Interviewer: The binder covers a surface of strands and neighbouring loops on a DUF6916 domain-containing protein from Xanthomonadales.

The target reads: MFDLSQLNPEHFESLVGSELPIVDSHHAFTLKAVARLKSPSPRGEPFALTLAAPAATRGTQGLYRLQHPQLGTLEVFLVPIAPVDGQALFEAVFN

The starting 69-residue minibinder reads: SNEERYEKALEEIRMFVEWGLDGYVQDILNPIKKLNLTRDQIEELISIFEKEDSSNAEWLIKQLKKRLQ

In silico complex, binder last:
Amino acid sequence: MFDLSQLNPEHFESLVGSELPIVDSHHAFTLKAVARLKSPSPRGEPFALTLAAPAATRGTQGLYRLQHPQLGTLEVFLVPIAPVDGQALFEAVFN
Amino acid sequence: SNEERYEKALEEIRMFVEWGLDGYVQDILNPIKKLNLTRDQIEELISIFEKEDSSNAEWLIKQLKKRLQ
Repeated sequence: MFDLSQLNPEHFESLVGSELPIVDSHHAFTLKAVARLKSPSPRGEPFALTLAAPAATRGTQGLYRLQHPQLGTLEVFLVPIAPVDGQALFEAVFN
Repeated sequence: SNEERYEKALEEIRMFVEWGLDGYVQDILNPIKKLNLTRDQIEELISIFEKEDSSNAEWLIKQLKKRLQ
């Protein structure tokens, strides 16, 4: 399991538009956006990911295990946010 | 020592709660995942999160309670 305190926004910016597979599943989130934030942060580069959910996903906050093509498995807390064009969206915040 | 690591994590967790728990769940979870928490430490964290009125705080409490069982 990759240590999330080591994540940078650069780990994701080239992946916008790509899928992040869910471990032990045929489903994946699609990475829609990376936003750099201005929150107080001990890591110095706070950022957020916007993820599009697989079809027919129920919006439940929780931990999801996602495959990163270079970093391996990331266990990430996701929160549902307002859908766009009927597409269910989730957000991950890294401060 | 394990107690020193916990006290450092607790200080950070209290800071994140003060800054606004709902925006810092990931950062609160990072130290919790790395530590082998005692029952007393788990109960201390639950008491901190119980003061917050949010579904994310309730979620964190549920995760900690699973570790008591």

How do they meet?

Designer: Binder helix 1 rests on target P40 and P42, helix 2 spans target F77, F94 and N95, and helix 4 lies beside target Q61. All structures and binding outcomes here are computed, not measured.

Interviewer: Each step alters the incumbent, the best binder so far. Binder D27 forms a salt bridge with target R43 and hydrogen-bonds to target N95's backbone. How does D27Y affect recognition?

Designer: Predicted recognition suffers greatly, with no reliable placement. A bulky, neutral ring probably cannot replace the charge pairing.

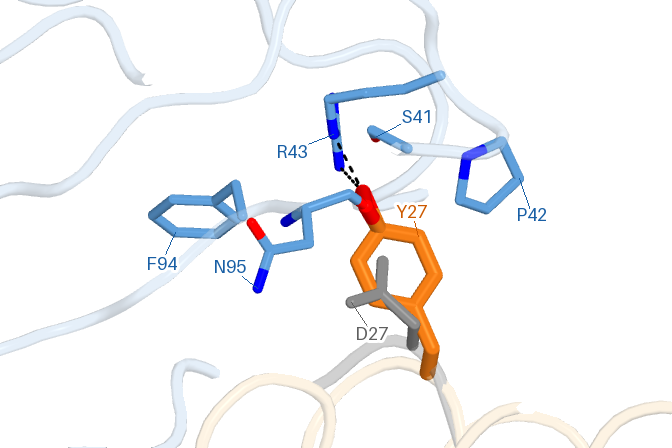
D27Y near target R43 and N95, with the old side chain gray, the new orange and target residues blue. Only one of the repeated predictions is pictured each time, with dashes for its possible hydrogen bonds; a bond that most other predictions lack is treated as absent in the text.

Interviewer: Binder Q26 touches target L4, V76, F77 and F94 and hydrogen-bonds to F77's backbone; binder K33 pairs with target E75. Which way does binding move with Q26R+K33E?

Designer: Sharply downward in the prediction, leaving the arrangement uncertain. Burying arginine or repelling target E75 could each be responsible.

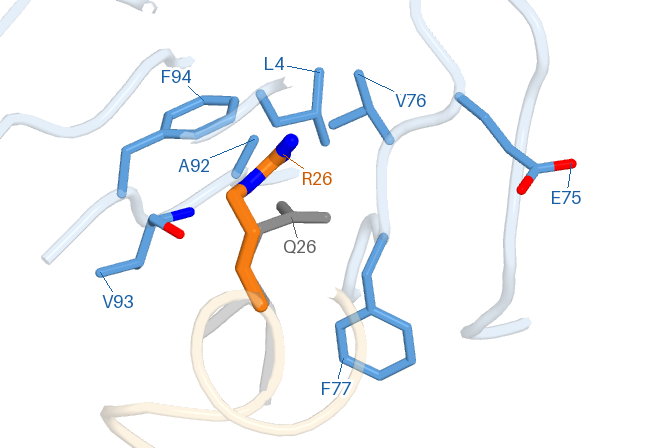
Q26R beside target L4, F77 and F94.

Interviewer: Binder K33 also hydrogen-bonds to target E75's backbone. How does K33N alone fare?

Designer: It is predicted to fare far worse, without a dependable fit. Asparagine lacks lysine's charge and probably its reach.

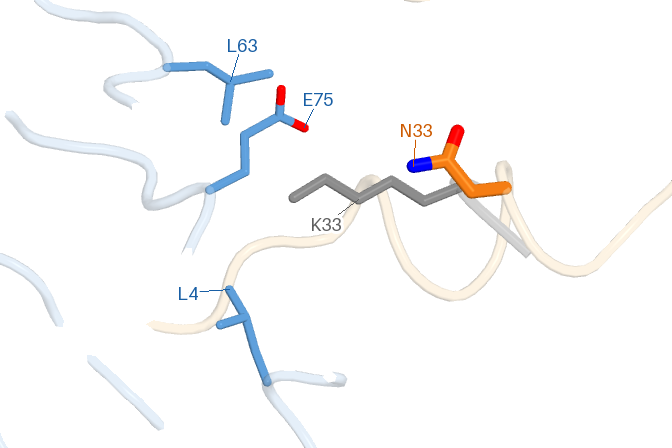
K33N near target L63 and E75.

Interviewer: Binder N56 hydrogen-bonds to target Q61 and leans on target F77. Tell me if K33Q+N56L, which also replaces target E75's partner, compromises binding.

Designer: Yes, predicted binding is compromised, and the contacts are unclear. Either substitution could cost a polar interaction.

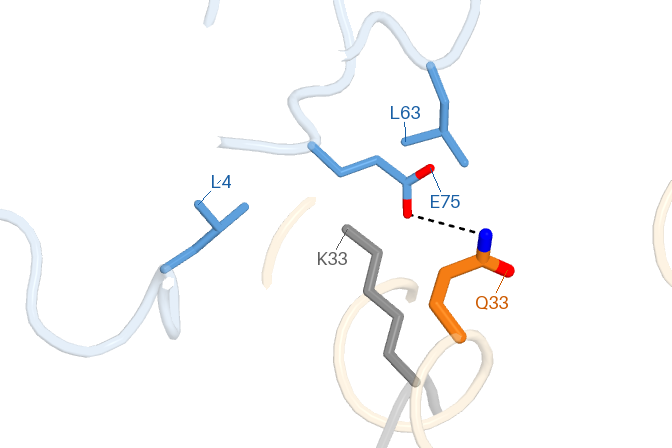
K33Q with target L4, L63 and E75.

Interviewer: Does Q26S, shortening the side chain bonded to target F77's backbone, improve or worsen binding?

Designer: It greatly worsens modelled binding, and no trustworthy complex emerges. Serine is polar but probably too short.

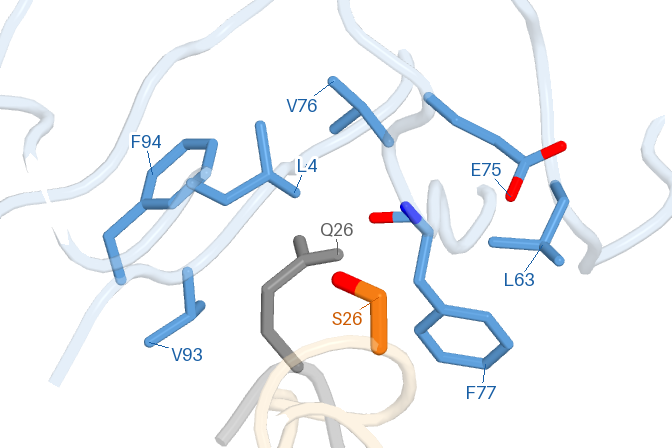
Q26S beside target V76, F77 and F94.

Interviewer: Binder Y24 hydrogen-bonds to target P40's backbone and rests against target N95. What does Y24R do to recognition?

Designer: Computed recognition suffers badly, with placement unresolved. Flexible arginine presumably cannot mimic a rigid ring tipped with a hydroxyl.

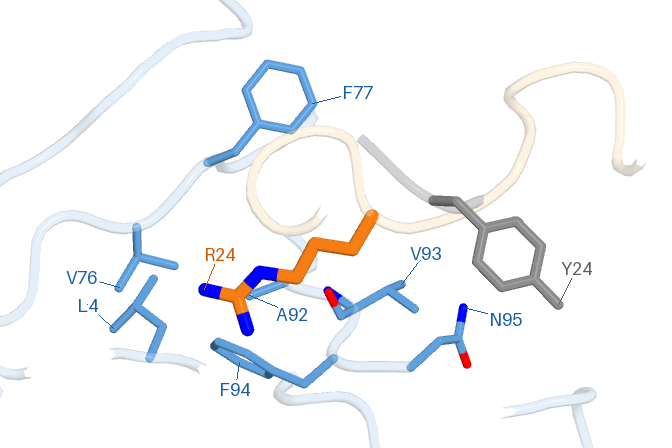
Y24R with target F77, F94 and N95.

Interviewer: Binder Q26 bonds to target F77, while binder N30 grazes target L4, S5 and R43. Where does Q26M+N30E take binding?

Designer: Steeply downward, as modelled, with no clear docking. Methionine cannot donate glutamine's hydrogen bond, though N30E may contribute.

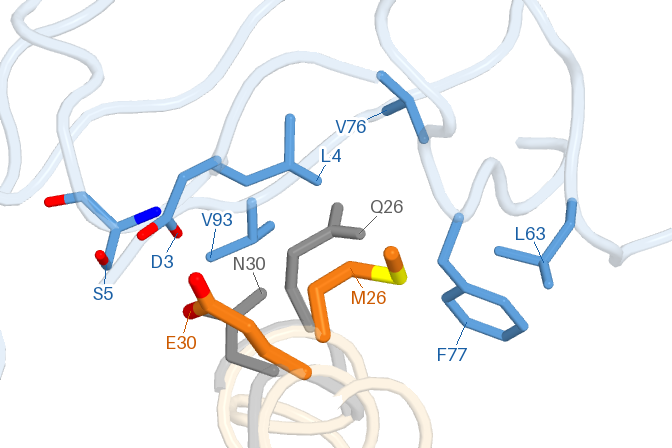
Q26M+N30E near target L4, S5 and F77.

Interviewer: D27G+K33L replaces the partners of target R43 and E75. How does it compare with the incumbent?

Designer: Far worse in the prediction, and its position is doubtful. Losing the salt bridges is a plausible cause, and glycine may also loosen the helix.

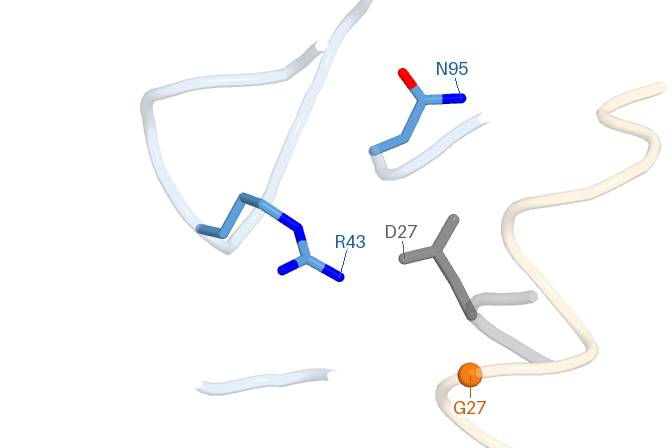
D27G beside target R43 and N95.

Interviewer: Does Q26A+N56E, changing the amides bonded to target F77 and Q61, compromise binding?

Designer: Yes, severely, by prediction, with no credible fit. Alanine's small size or glutamate's charge might be at fault.

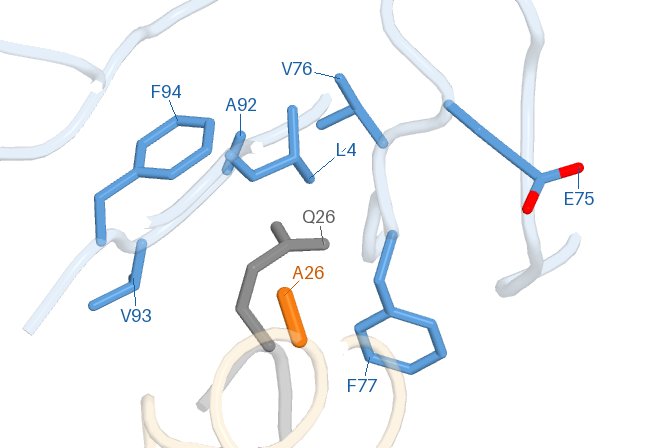
Q26A near target V76, F77 and F94.

Interviewer: Binder P31 and E43 make no lasting target contact. Does P31L+E43Y improve or worsen binding?

Designer: It improves predicted binding and becomes the incumbent. Neither new residue engages the target, while binder Q26 loses packing against target F77 and binder K33 its bond to target E75's backbone. Contacts don't explain the gain; removing proline might steady helix 2, but neither substitution is tested alone.

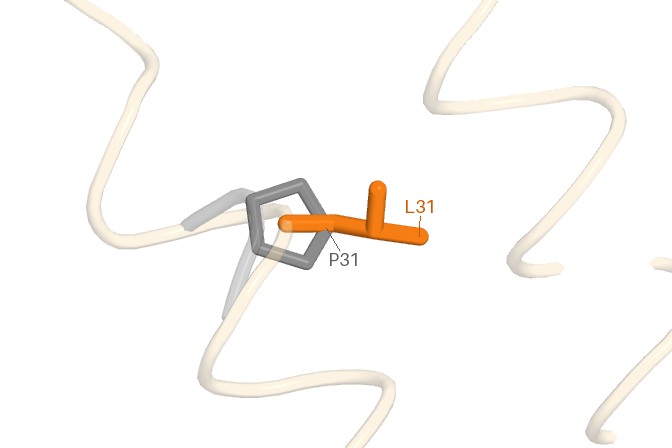
P31L, with no target residue close enough to draw.

Interviewer: Binder S55 hydrogen-bonds through its backbone to target Q61. How does S55A affect recognition?

Designer: Predicted recognition suffers. Alanine only brushes target Q61, and binder N56 leaves target F77, although binder D27 gains a bond to target N95. Serine may help position helix 4.

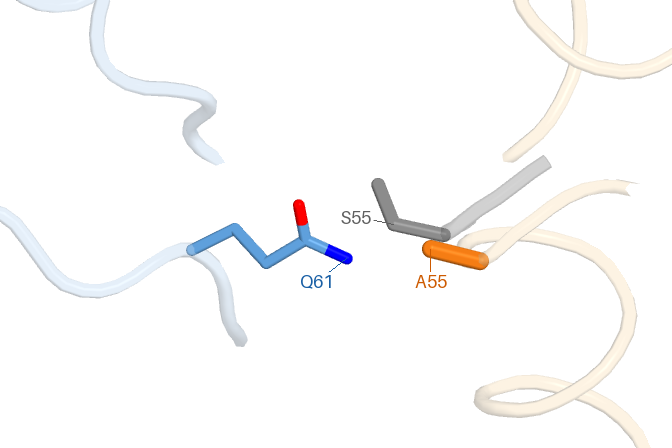
S55A beside target Q61.

Interviewer: Binder N30 now rests on target L4, while binder K66 has no steady partner there. Which way does binding move with N30F+K66E?

Designer: Downward, as computed. Phenylalanine meets target D3 and S5, and binder Q26 trades target L4 for F77. Binder D27's bond to target N95's backbone and binder K34's salt bridge with target D3 disappear. Those losses may matter, but either substitution could cause the decline.

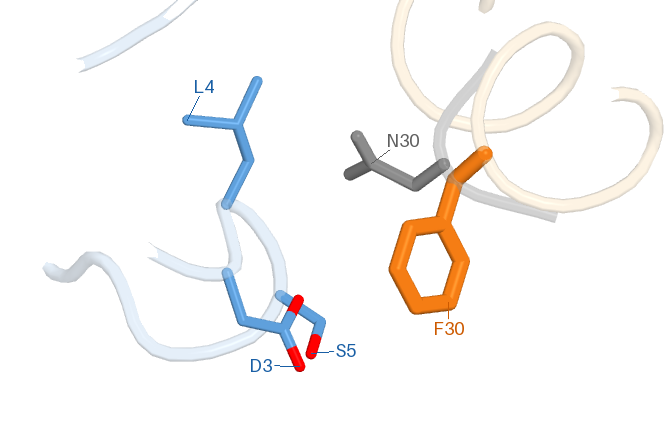
N30F near target D3, L4 and S5.

Interviewer: Binder Q26 and N56 still hydrogen-bond to target F77 and Q61, respectively. How does Q26Y+N56D fare?

Designer: It is expected to fare far worse, with unreliable geometry. Tyrosine may crowd the strand, and aspartate would put charge beside target F77.

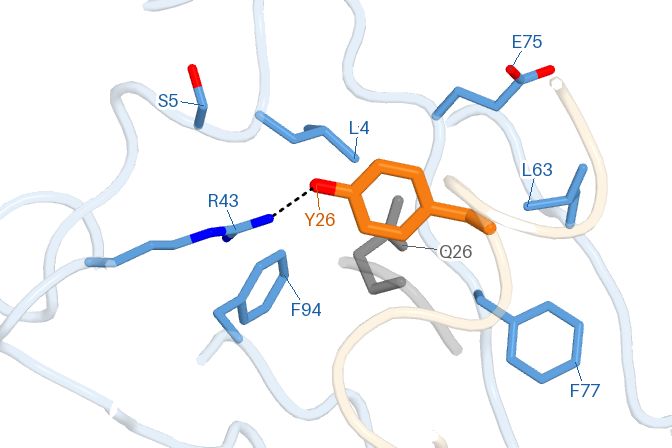
Q26Y among target L4, F77 and F94.

Interviewer: Binder W19 covers target P40, and binder Q26 contacts target L4, F77 and F94. Tell me if W19N+Q26M compromises binding.

Designer: Yes, modelled binding falls steeply, without a convincing complex. Losing the ring against proline, the amide's hydrogen bond, or both could explain it.

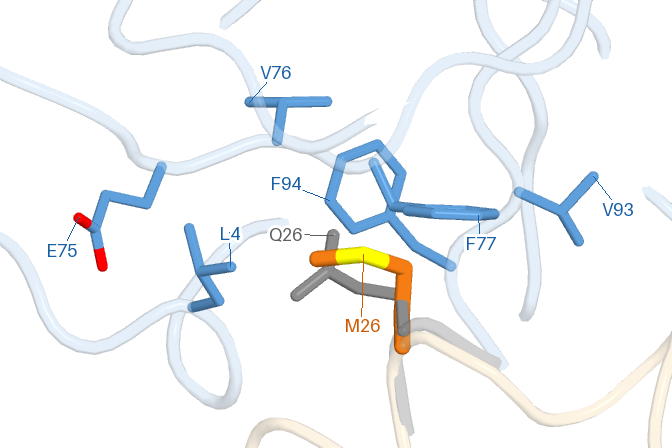
Q26M beside target L4, F77 and F94.

Interviewer: In the incumbent, binder D27 contacts target N95 but lacks its salt bridge with target R43; binder K34 pairs with target D3. Does D27E+K34I improve or worsen binding?

Designer: It improves predicted binding, and both substitutions carry forward. Glutamate keeps target N95 and pairs with R43, while isoleucine makes no lasting contact. The longer acid's reach plausibly helps, though its share isn't isolated.

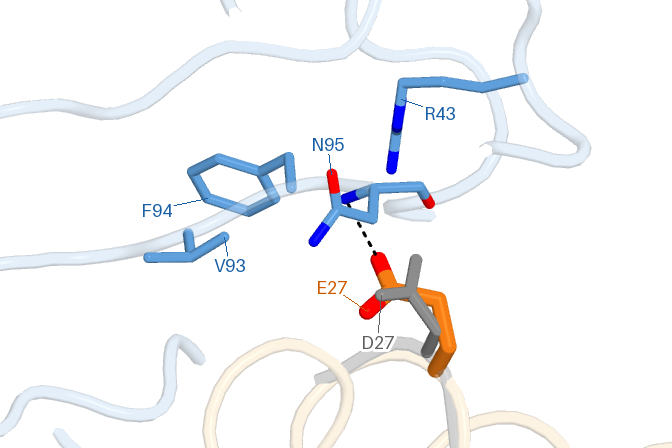
D27E near target R43 and N95.

Interviewer: E27F+N56L replaces that acid and the amide touching target Q61 and F77. What happens to recognition?

Designer: Predicted recognition suffers heavily, with no settled placement. Hydrophobic side chains probably cannot compensate for the polar links they remove.

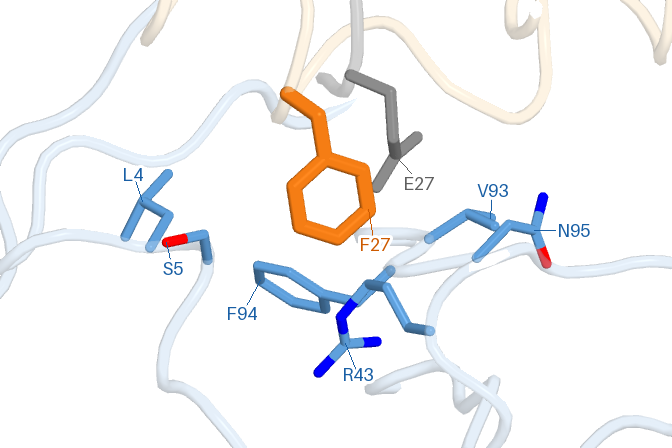
E27F beside target R43, F94 and N95.

Interviewer: With binder W19 on target P40 and binder N56 bonded to target Q61, where does W19V+N56F send binding?

Designer: Far downward, as modelled. Valine makes no steady contact; phenylalanine touches target F77 without bonding to Q61. Binder Y24 loses its bond to target P40, and binder Q26 and W59 lose packing on target L4 and Q61, respectively. New contacts from binder Q26 to target F77 and binder S55 to target Q61 apparently cannot compensate.

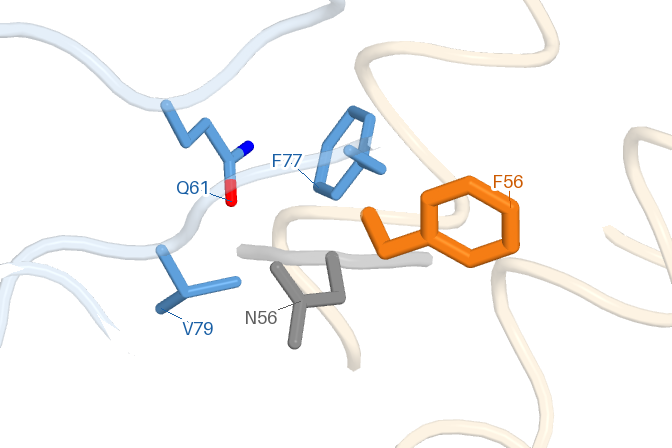
N56F near target Q61, F77 and V79.

Interviewer: Binder E27 pairs with target R43, and binder S55 now just skims target Q61. How does E27K+S55P fare?

Designer: Far worse by prediction, with contacts unresolved. Lysine likely repels target R43, and proline may distort the local backbone.

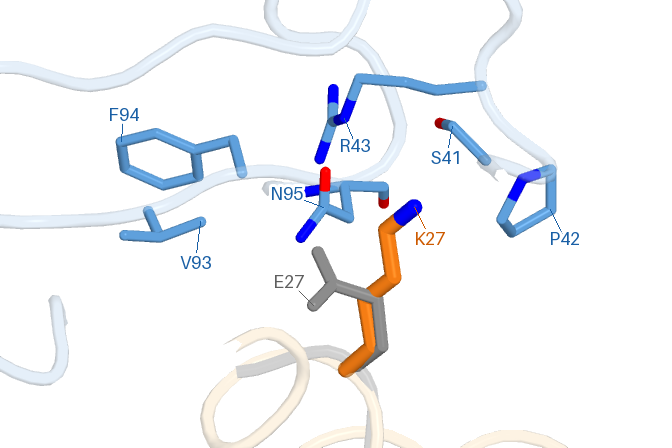
E27K with target P42, R43 and N95.

Interviewer: Binder N30 now lightly touches target L4 and S5. Does N30Y compromise binding?

Designer: It doesn't; it strengthens predicted binding and is kept. Tyrosine only grazes target D3, while binder Q26 shifts its packing from target L4 to F77. That shift also accompanies the unsuccessful N30F+K66E, so the contacts leave this gain unexplained.

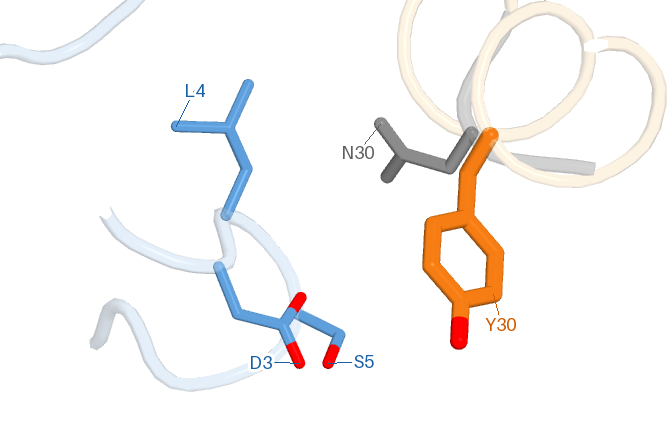
N30Y beside target D3, L4 and S5.

Interviewer: Which design leads overall?

Designer: The one carrying D27E+N30Y+P31L+K34I+E43Y, predicted to bind far better than the start, with a confidently modelled interface.

Its sequence is: SNEERYEKALEEIRMFVEWGLDGYVQEILYLIKILNLTRDQIYELISIFEKEDSSNAEWLIKQLKKRLQ

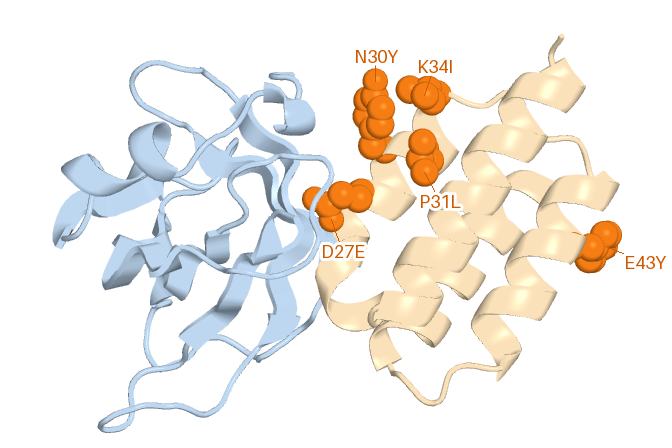
The final complex, with the target pale blue, the binder pale orange and substituted side chains as orange spheres.

Interviewer: What does this target want from a binder?

Designer: The predictions favor well-placed polar groups surrounded by aromatic packing. On binder helix 2, that means tyrosine at 24 for target P40's backbone, glutamine at 26 for target F77's backbone, and an acid at 27 for target R43 and N95. On helix 4, they favor serine at 55 and probably asparagine at 56, both facing target Q61.

Binder F16 and W19 cover target P42 and P40, while binder V25 and W59 cover target F77, though none is tested alone. Tyrosine suits peripheral binder position 30, and P31L+E43Y suggests that gains can arise away from the interface.

The predictions argue against replacing binder Y24 or Q26, removing the acid at 27, or swapping these polar contacts for hydrophobic bulk. They also favor keeping lysine at binder position 33, even though its salt bridge is absent from the final interface.